The target was HPr, of the phosphotransferase system, from Lachnospiraceae.

Target sequence: MKFKIRLENTQDAEEFVNAASQCGSDIDLHSGVVYIDGKSLLGVLAMGIKRELDVHVSEHDDSVFLNAVKKFVVA

Starting antibody Fv: VH: EVQLVQSGGGLVKPGGSLRLSCAASGITLSNDIMSWVRQAPGKGLEWVSVITSGGWTLYADSVKGRFTISRDNSKNTLYLQMNSLRAEDTAVYYCARLLLIPDGNAPFDYWGQGTLVTVSS VL: DIQMTQSPSSLSASVGDRVTITCRASQSVGRRLNWYQQKPGKAPKLLIYAASKLQSGVPSRFSGSGSETEFTLTISSLHPDDFATYYCQQSSGYSGITFGQGTKVEIK

Folding the sequences together gives this model.
């Protein structure tokens, strides 16, 4: 499952990482060919705030996680 | 060749302040993730702080509110401002580069020589 | 926060011995585990990254293995230059980076 997000500040990054860390699925953030663990706060901040990032989730039925991060989803 | 040359350590009384400096050559600090790591006498390594290429910062809980990591891109120099110093802050302080690898791993691949900070009455 | 525990805390060994050091994480870190060597009065030196990948310029007698919560550093045949303290380090933690407490390798 794939979707795009945008995190506007460090608080958004913390909320995303907290939600991702509670998820049983693998969660990766991609920007082109570069990717990092979506459960790593350092990795998320290094990848970039105020940018579009591609989220890859290994399982398809993660409604708790998706609800927690839907405020960051972009078109 | 990459070099990280540190300065600014010394003896300070509890409650005092110091600023550590780390001057880089062979790399451009504004493009990198930079960090401070400390080692108390006879003890292991403890991560202190990191600053990302985008300027975002993280701190260990033990130093939050007291220490500030920063850099001056025009001087290619990393700083650690240490305020409200305590005896337990006594350590050798290293600056180091974090290399962010795909899959989120971040080893420290370059290290400064270390600077001793002693906090004592 | 992810705690890293090394064992043993110290060991005595002879030149030529096979040495194994373990590192345990309180939570899974995947393969985001790095190993460092430190000699007295010197900065740490990166040996192994991503659990098992050898840093450029590091002798092949050093190897790393493991994933998730259990990791090992192995020196297949100890050299005089290998008497040092070794640290593991993780970078997957929610609140940052943590190191193991270190393992000192001494001459028997």
């Amino acid at each position: 499952m794939k979707f795009k997000i945008r995190l506007e500040n460090t608080q958004d990054a913390e909320e995303f990482v907290n939600a991702a860390s509670q998820c049983g699925s693998d969660i990766d953030l991609h920007s082109g060919v570069v990717y990092i663990d979506g459960k790593s706060l350092l990795g998320v901040l290094a990848m970039g705030i105020k940018r579009e990032l591609d989220v890859h989730v290994s399982e398809h039925d993660d409604s708790v996680f998706l609800n927690a991060v839907k405020k960051f989803v972009v078109a | 060749e990459v070099q990280l040359v540190q300065s600014g350590g010394g003896l300070v009384k509890p409650g005092g302040s110091l600023r550590l400096s780390c001057a880089a050559s062979g790399i451009t600090l504004s493009n990198d993730i930079m960090s401070w790591v400390r080692q108390a006498p006879g003890k292991g390594l403890e991560w202190v702080s990191v600053i990302t290429s985008g300027g975002w910062t993280l701190y260990a809980d033990s130093v939050k509110g007291r220490f500030t990591i920063s850099r001056d891109n025009s001087k290619n120099t990393l700083y650690l401002q240490m305020n409200s110093l305590r005896a337990e802050d006594t350590a050798v302080y290293y600056c180091a580069r974090l290399l962010l690898i795909p899959d989120g791993n971040a080893p420290f691949d370059y290290w400064g020589q270390g600077t001793l900070v002693t906090v004592s009455s | 926060d992810i705690q890293m525990t090394q064992s043993p805390s110290s060991l005595s060994a002879s030149v030529g011995d096979r040495v194994t050091i373990t590192c345990r994480a309180s939570q899974s870190v995947g393969r985001r585990l790095n190993w460092y060597q430190q000699k007295p009065g010197k900065a740490p030196k990166l040996l192994i990254y991503a659990a098992s990948k050898l840093q450029s310029g590091v002798p092949s007698r050093f190897s790393g293995s493991g994933s998730e919560t259990e990791f090992t550093l192995t020196i297949s045949s100890l050299h005089p230059d290998d008497f040092a303290t070794y640290y593991c380090q993780q970078s997957s933690g929610y609140s940052g980076i943590t190191f193991g407490q270190g393992t000192k390798v001494e001459i028997k």

Every structure and every effect on binding described here was a computational prediction, not a measurement.

## Variant 1: VL R32T/S92G

These substitutions shortened Arg32 in CDR-L1 and removed the side chain of Ser92 in CDR-L3 (numbering is sequential along each chain). The starting design had no reliable placement on the target, so neither residue had known partners. The variant was predicted to underperform that design. It too lacked a dependable pose, leaving no contacts to explain the result.

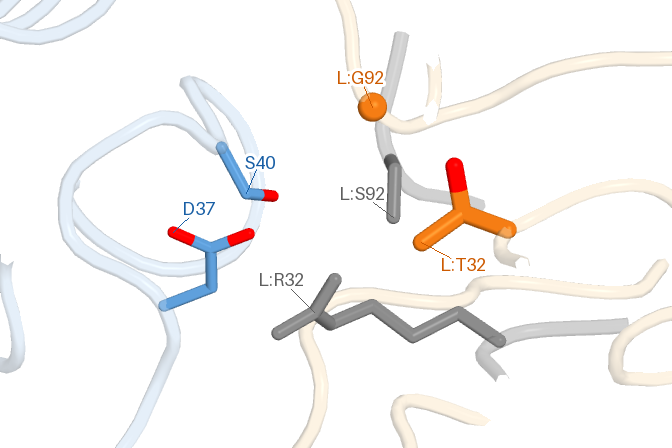
VL R32T/S92G is shown with target Asp37 and Ser40, with old side chains in gray, new ones in orange and target residues in blue. Each close-up shows one of several predicted models, with close polar atoms joined by dashes; some don't hold up in repeat predictions, and the text doesn't count them.

## Variant 2: VH L100G

Leu100 in CDR-H3, whose contacts were unknown, became glycine. The substitution was predicted to be detrimental to binding. Glycine gives up hydrophobic surface and frees the backbone; either could have mattered, but the pose remained uncertain.

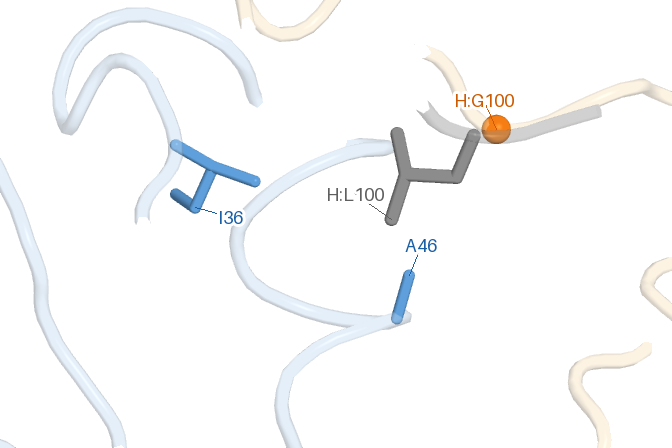
VH L100G is shown with target Ile36 and Ala46.

## Variant 3: VL S92D

Aspartate replaced Ser92 in CDR-L3, again without an established partner. The modelled hold on the target was looser. A negative charge had replaced a neutral hydroxyl, but no trustworthy pose showed what it faced.

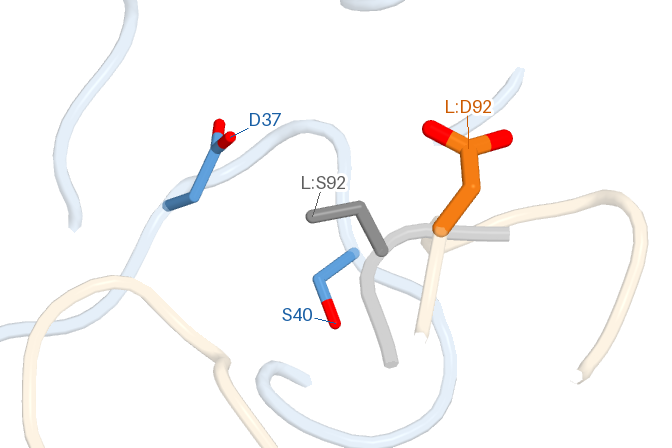
VL S92D is shown with target Asp37 and Ser40.

## Variant 4: VH W56R

Trp56 in CDR-H2, with no assignable contacts, became arginine. The predicted binding outlook was negative. Trading a broad aromatic ring for a flexible, charged chain may have cost packing surface, although the complex stayed unresolved.

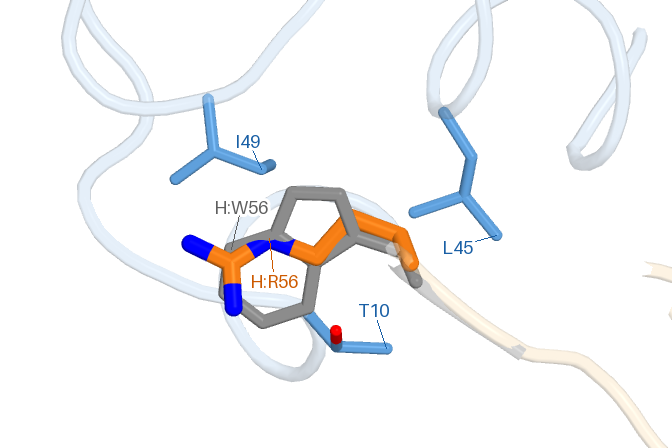
VH W56R is shown with target Thr10, Leu45 and Ile49.

## Variant 5: VH L100F/G104R

Two CDR-H3 residues with unknown partners were enlarged, Leu100 to phenylalanine and Gly104 to arginine. With this pair, affinity was expected to fall. No credible pose emerged, and the effects of the added ring and the added charge could not be separated.

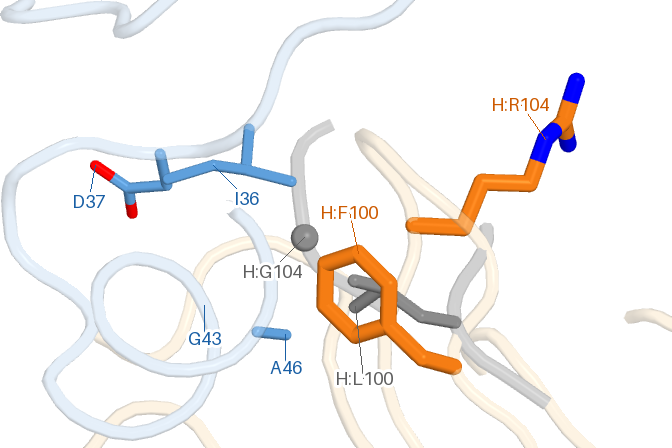
VH L100F/G104R is shown with target Ile36, Asp37, Gly43 and Ala46.

## Variant 6: VH L58R/VL R32W

Leu58 in CDR-H2 gained a positive charge, while Arg32 in CDR-L1 gave one up for an aromatic ring. Neither had defined contacts. Predicted binding fell short of the best design so far, still the starting sequence. Both replacements of VL Arg32 had now fared worse, but neither had been tested alone or yielded a reliable pose.

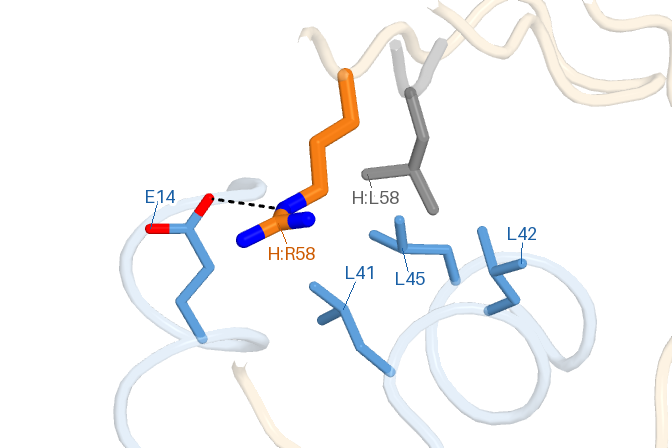
VH L58R is shown with target Glu14, Leu41, Leu42 and Leu45.

## Variant 7: VH V50M/VL S91H

Val50 in CDR-H2 became the longer methionine, and Ser91 in CDR-L3 the bulkier histidine. What the old residues touched was unknown. The pair was predicted to harm binding. Both additions needed more room, but without a firm placement crowding was only a guess.

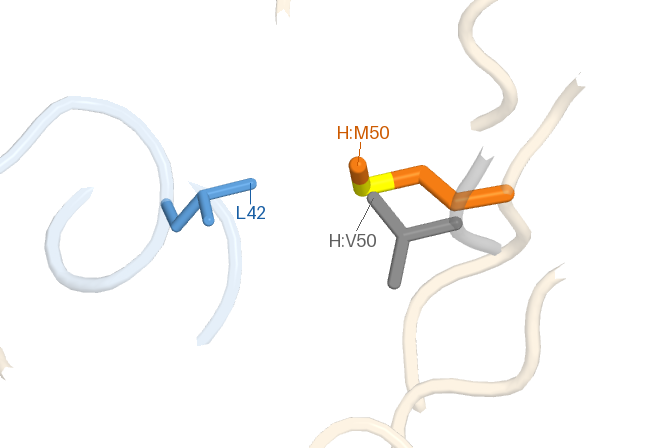
VH V50M is shown with target Leu42.

## Variant 8: VH I33V/D103I

Ile33 in CDR-H1 lost a methyl group, and Asp103 in CDR-H3 became hydrophobic. Neither had an identified partner. The computed grip on the target loosened. The binding mode stayed unclear, so neither the trimming nor the lost charge could be singled out.

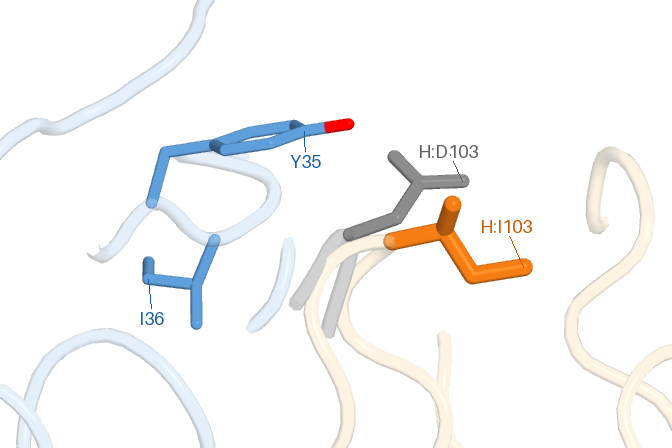
VH D103I is shown with target Tyr35 and Ile36.

## Variant 9: VH L58D/G104S

Leu58 in CDR-H2 became aspartate and Gly104 in CDR-H3 became serine, with no earlier contacts to go on. The outlook for binding was computed to be unfavorable, and the pose remained doubtful. Charges of both signs had now fared worse at VH 58, consistent with a preference for hydrophobic residues, though each came with another substitution.

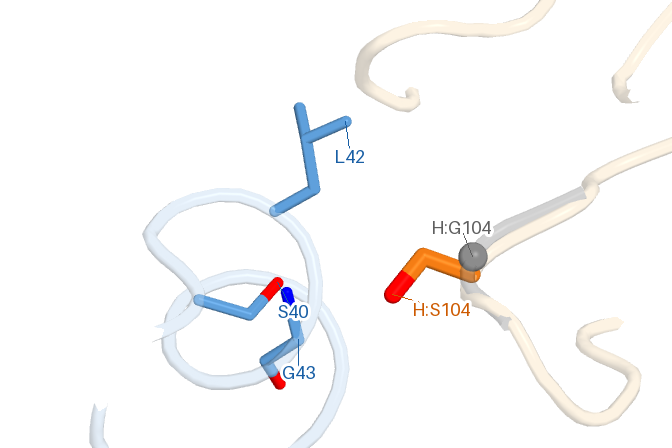
VH G104S is shown with target Ser40, Leu42 and Gly43, with the old binder laid onto the new pose.

## Variant 10: VH L100S/D103E

In CDR-H3, Leu100 became small and polar, while Asp103 grew longer but kept its charge. Their partners were undetermined. Affinity was predicted to drop, again with no settled pose. Glycine, phenylalanine and serine had all appeared in weaker designs at VH 100, perhaps reflecting a preference for leucine's size and shape, but only glycine had been tested alone.

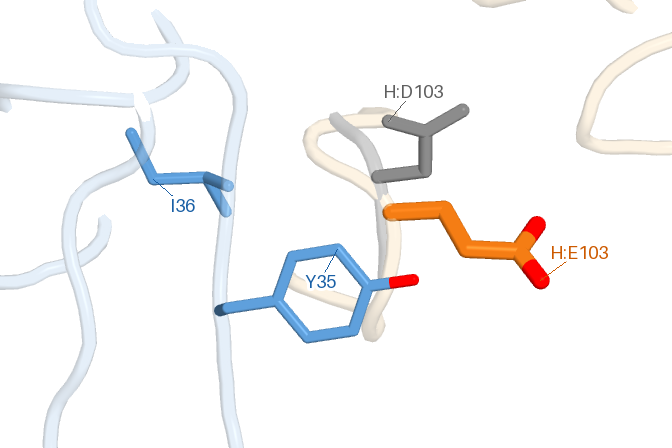
VH D103E is shown with target Tyr35 and Ile36.

## Variant 11: VL S91R

Ser91 in CDR-L3, with no known contacts, became arginine. The variant trailed the best design so far in predicted binding. As with histidine earlier, a larger side chain may have been hard to accommodate, but no dependable structure supported that inference.

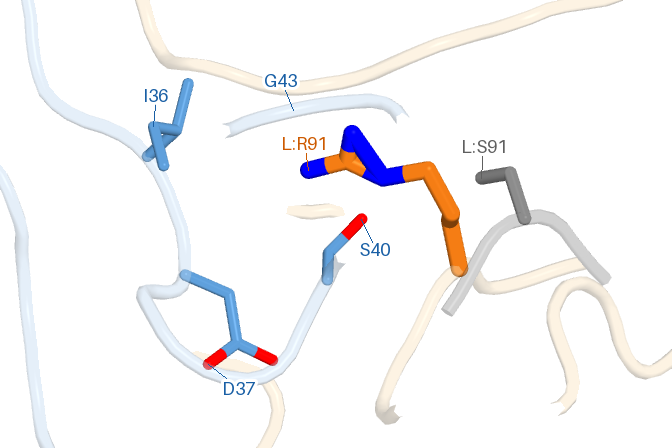
VL S91R is shown with target Ile36, Asp37, Ser40 and Gly43.

## Variant 12: VH G104I

Gly104 in CDR-H3, still without assigned partners, became isoleucine. This was predicted to be unfavorable for binding, and the placement stayed ambiguous. Charged, polar and hydrophobic replacements had all accompanied losses here, suggesting that the loop needed glycine's compactness or backbone freedom.

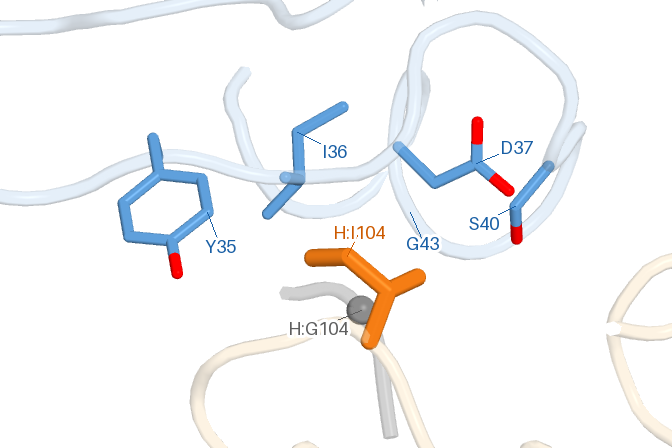
VH G104I is shown with target Tyr35, Ile36, Asp37, Ser40 and Gly43.

## Variant 13: VH V50M

This time Val50 in CDR-H2, its contacts unknown, became methionine on its own. The predicted hold was weaker. No reliable pose explained why, but methionine was evidently unfavorable even without the VL S91H of variant 7.

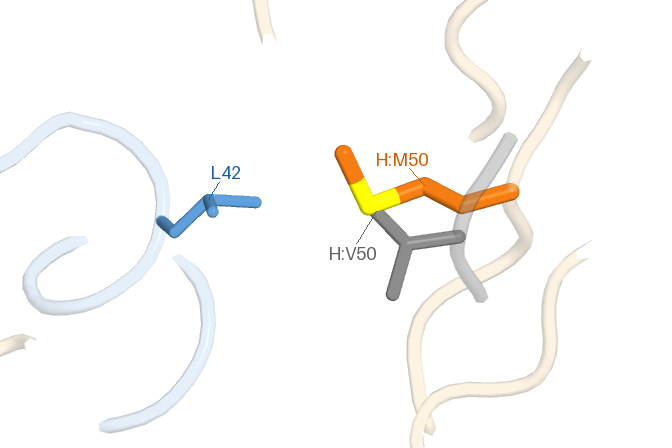
VH V50M is shown with target Leu42.

## Variant 14: VH V50N/L98R

Two hydrophobic residues without defined partners turned polar: Val50 in CDR-H2 and Leu98 in CDR-H3. The modelled binding prospects were poorer. Changes at the bases of these loops could have disturbed their support, but the complex was too uncertain to tell.

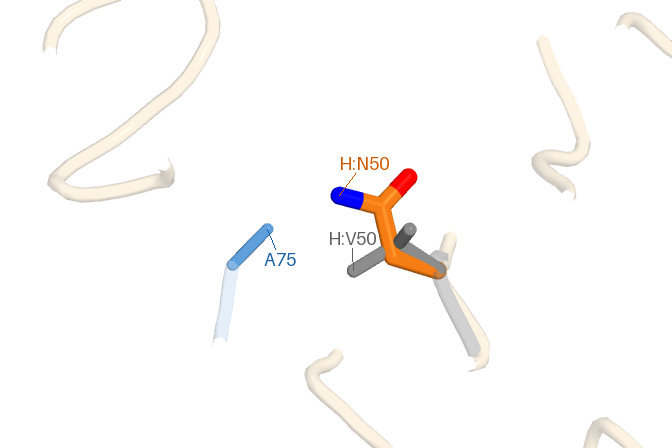
VH V50N is shown with target Ala75, with the old binder laid onto the new pose.

## Variant 15: VL G30R

Gly30 in CDR-L1, which had no established contacts, became arginine. With this substitution, affinity was predicted to rise, and the variant replaced the starting sequence as the best design so far.

A well-defined pose now appeared. VL Arg30 lay against target Asp26, in a loop, and formed salt bridges with it and with target Asp28, in the adjoining strand. A long, positive side chain suited this acidic patch and probably anchored the binder in a way glycine could not.

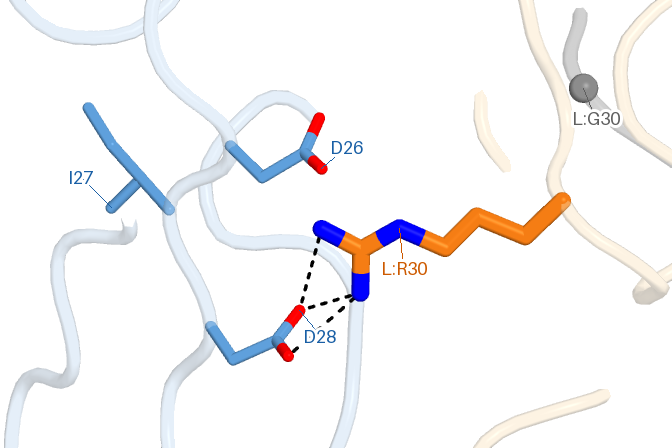
VL G30R is shown with target Asp26, Ile27 and Asp28.

## Variant 16: VH G104L/VL S92Q

On the VL G30R background, Gly104 in CDR-H3 became leucine and Ser92 in CDR-L3 became glutamine. Gly104 had hydrogen-bonded, backbone to backbone, with Tyr35 in a target strand. Ser92 had only grazed target Asp37, Lys39 and Ser40. The variant was predicted to bind far worse than the best design so far, and was dropped.

The defined pose was lost. A side chain at VH 104 may have obstructed the close approach of the backbones, which would fit every replacement tried there. However, every replacement of VL Ser92 had also fared worse, so either substitution could have been responsible.

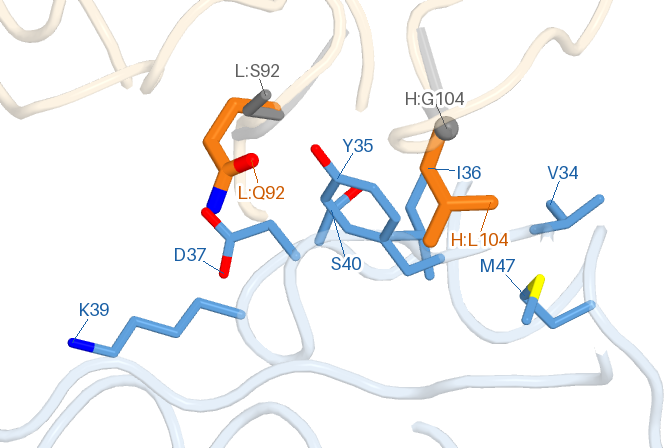
VH G104L/VL S92Q is shown laid onto the earlier design's pose, with target Val34, Tyr35, Ile36, Asp37, Lys39, Ser40 and Met47.

## Variant 17: VH I101L/P102K

Two neighbors in CDR-H3 changed, again alongside VL G30R. Ile101 had made no consistent contact, while the backbone of Pro102 had hydrogen-bonded to that of target Tyr35. The pair was predicted to benefit binding, and both substitutions were carried forward.

VH Leu101 just brushed target Val34, and VH Lys102 kept the backbone bond. Farther away, the backbone of VL Gly93 gained a hydrogen bond to target Ser40, and VL Tyr94 settled against target Leu41. Removing proline's ring and isoleucine's branch near the backbone may have let the loop relax and the Fv seat better, though neither substitution could be credited alone.

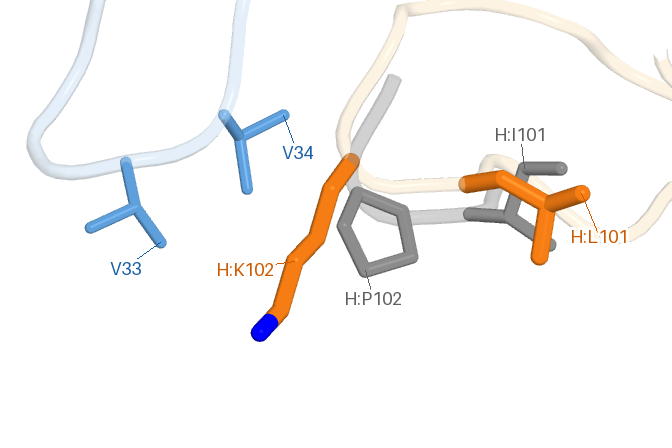
VH I101L/P102K is shown with target Val33 and Val34.

## Variant 18: VH G54Q/A106L

Gly54 in CDR-H2 became glutamine, and Ala106 in CDR-H3 became leucine. Neither small residue had kept up any contact with the target. The predicted hold was much tighter than that of the best design so far, and both substitutions were kept.

VH Gln54 rested on target Gly48 and hydrogen-bonded to the backbone of target Ile49, while VH Leu106 packed against Leu42 and Ala46 of a target helix. VH Ile33 also reached target Ala46, and VH Leu100 shifted from target Ile36 to Val34 and Met47. The longer side chains probably filled unused space, pairing an amide with loop backbone and a leucine with a hydrophobic helix face. Their separate contributions were unknown.

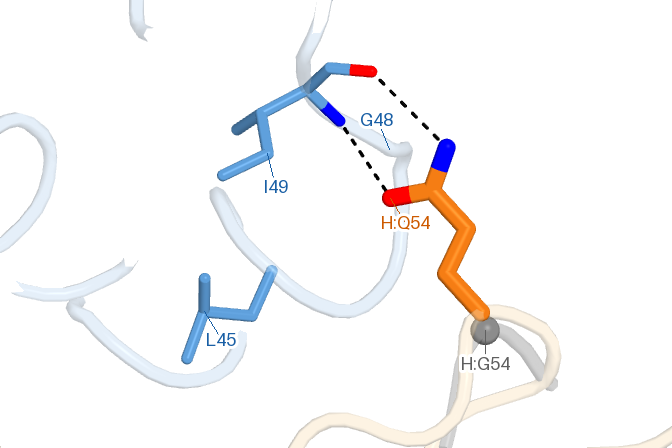
VH G54Q is shown with target Leu45, Gly48 and Ile49.

## The resulting design

The best design overall was variant 18, carrying VL G30R and VH G54Q/I101L/P102K/A106L. It had a well-defined modelled interface and was predicted to bind far better than the start.

Final sequence: VH: EVQLVQSGGGLVKPGGSLRLSCAASGITLSNDIMSWVRQAPGKGLEWVSVITSQGWTLYADSVKGRFTISRDNSKNTLYLQMNSLRAEDTAVYYCARLLLLKDGNLPFDYWGQGTLVTVSS VL: DIQMTQSPSSLSASVGDRVTITCRASQSVRRRLNWYQQKPGKAPKLLIYAASKLQSGVPSRFSGSGSETEFTLTISSLHPDDFATYYCQQSSGYSGITFGQGTKVEIK

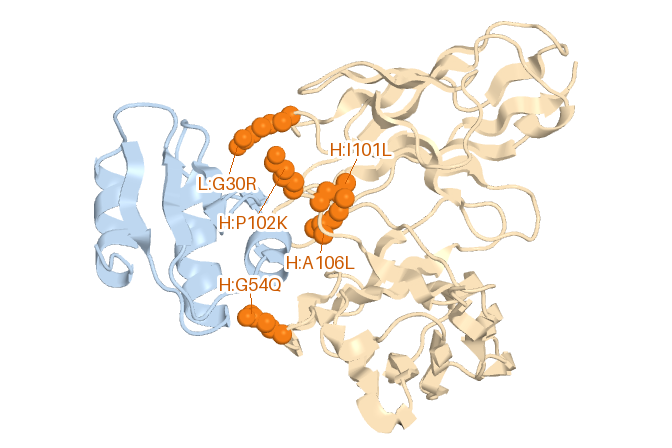
The whole final complex is shown with the target in pale blue, the binder in pale orange and side chains that differ from the start as orange spheres.

## What this target wanted from a binder

The predictions favored hydrophobic cover for the target helix bearing Leu41, Leu42, Leu45, Ala46 and Met47. VH Ile33, Val50, Trp56, Leu58, Leu100 and Leu106 supplied it, helped by VH Thr52 and VL Ile97.

Along the neighboring target strand, they favored backbone pairing with Tyr35 through VH Lys102 and Gly104. VL Arg32 also hydrogen-bonded to that residue's backbone, and VH Asp103 packed against it. Around this core, they favored long side chains able to make polar contacts: VL Arg30 at target Asp26 and Asp28, VH Gln54 at the backbone of target Ile49, and VL Tyr94 at target Asn18.

The predictions argued against any side chain at VH 104, methionine at VH 50, charge at VH 56 or 58, and replacing VH Leu100 or VL Arg32, Ser91 or Ser92. These cautions were tentative, since most came from designs without a reliable pose and many from paired substitutions.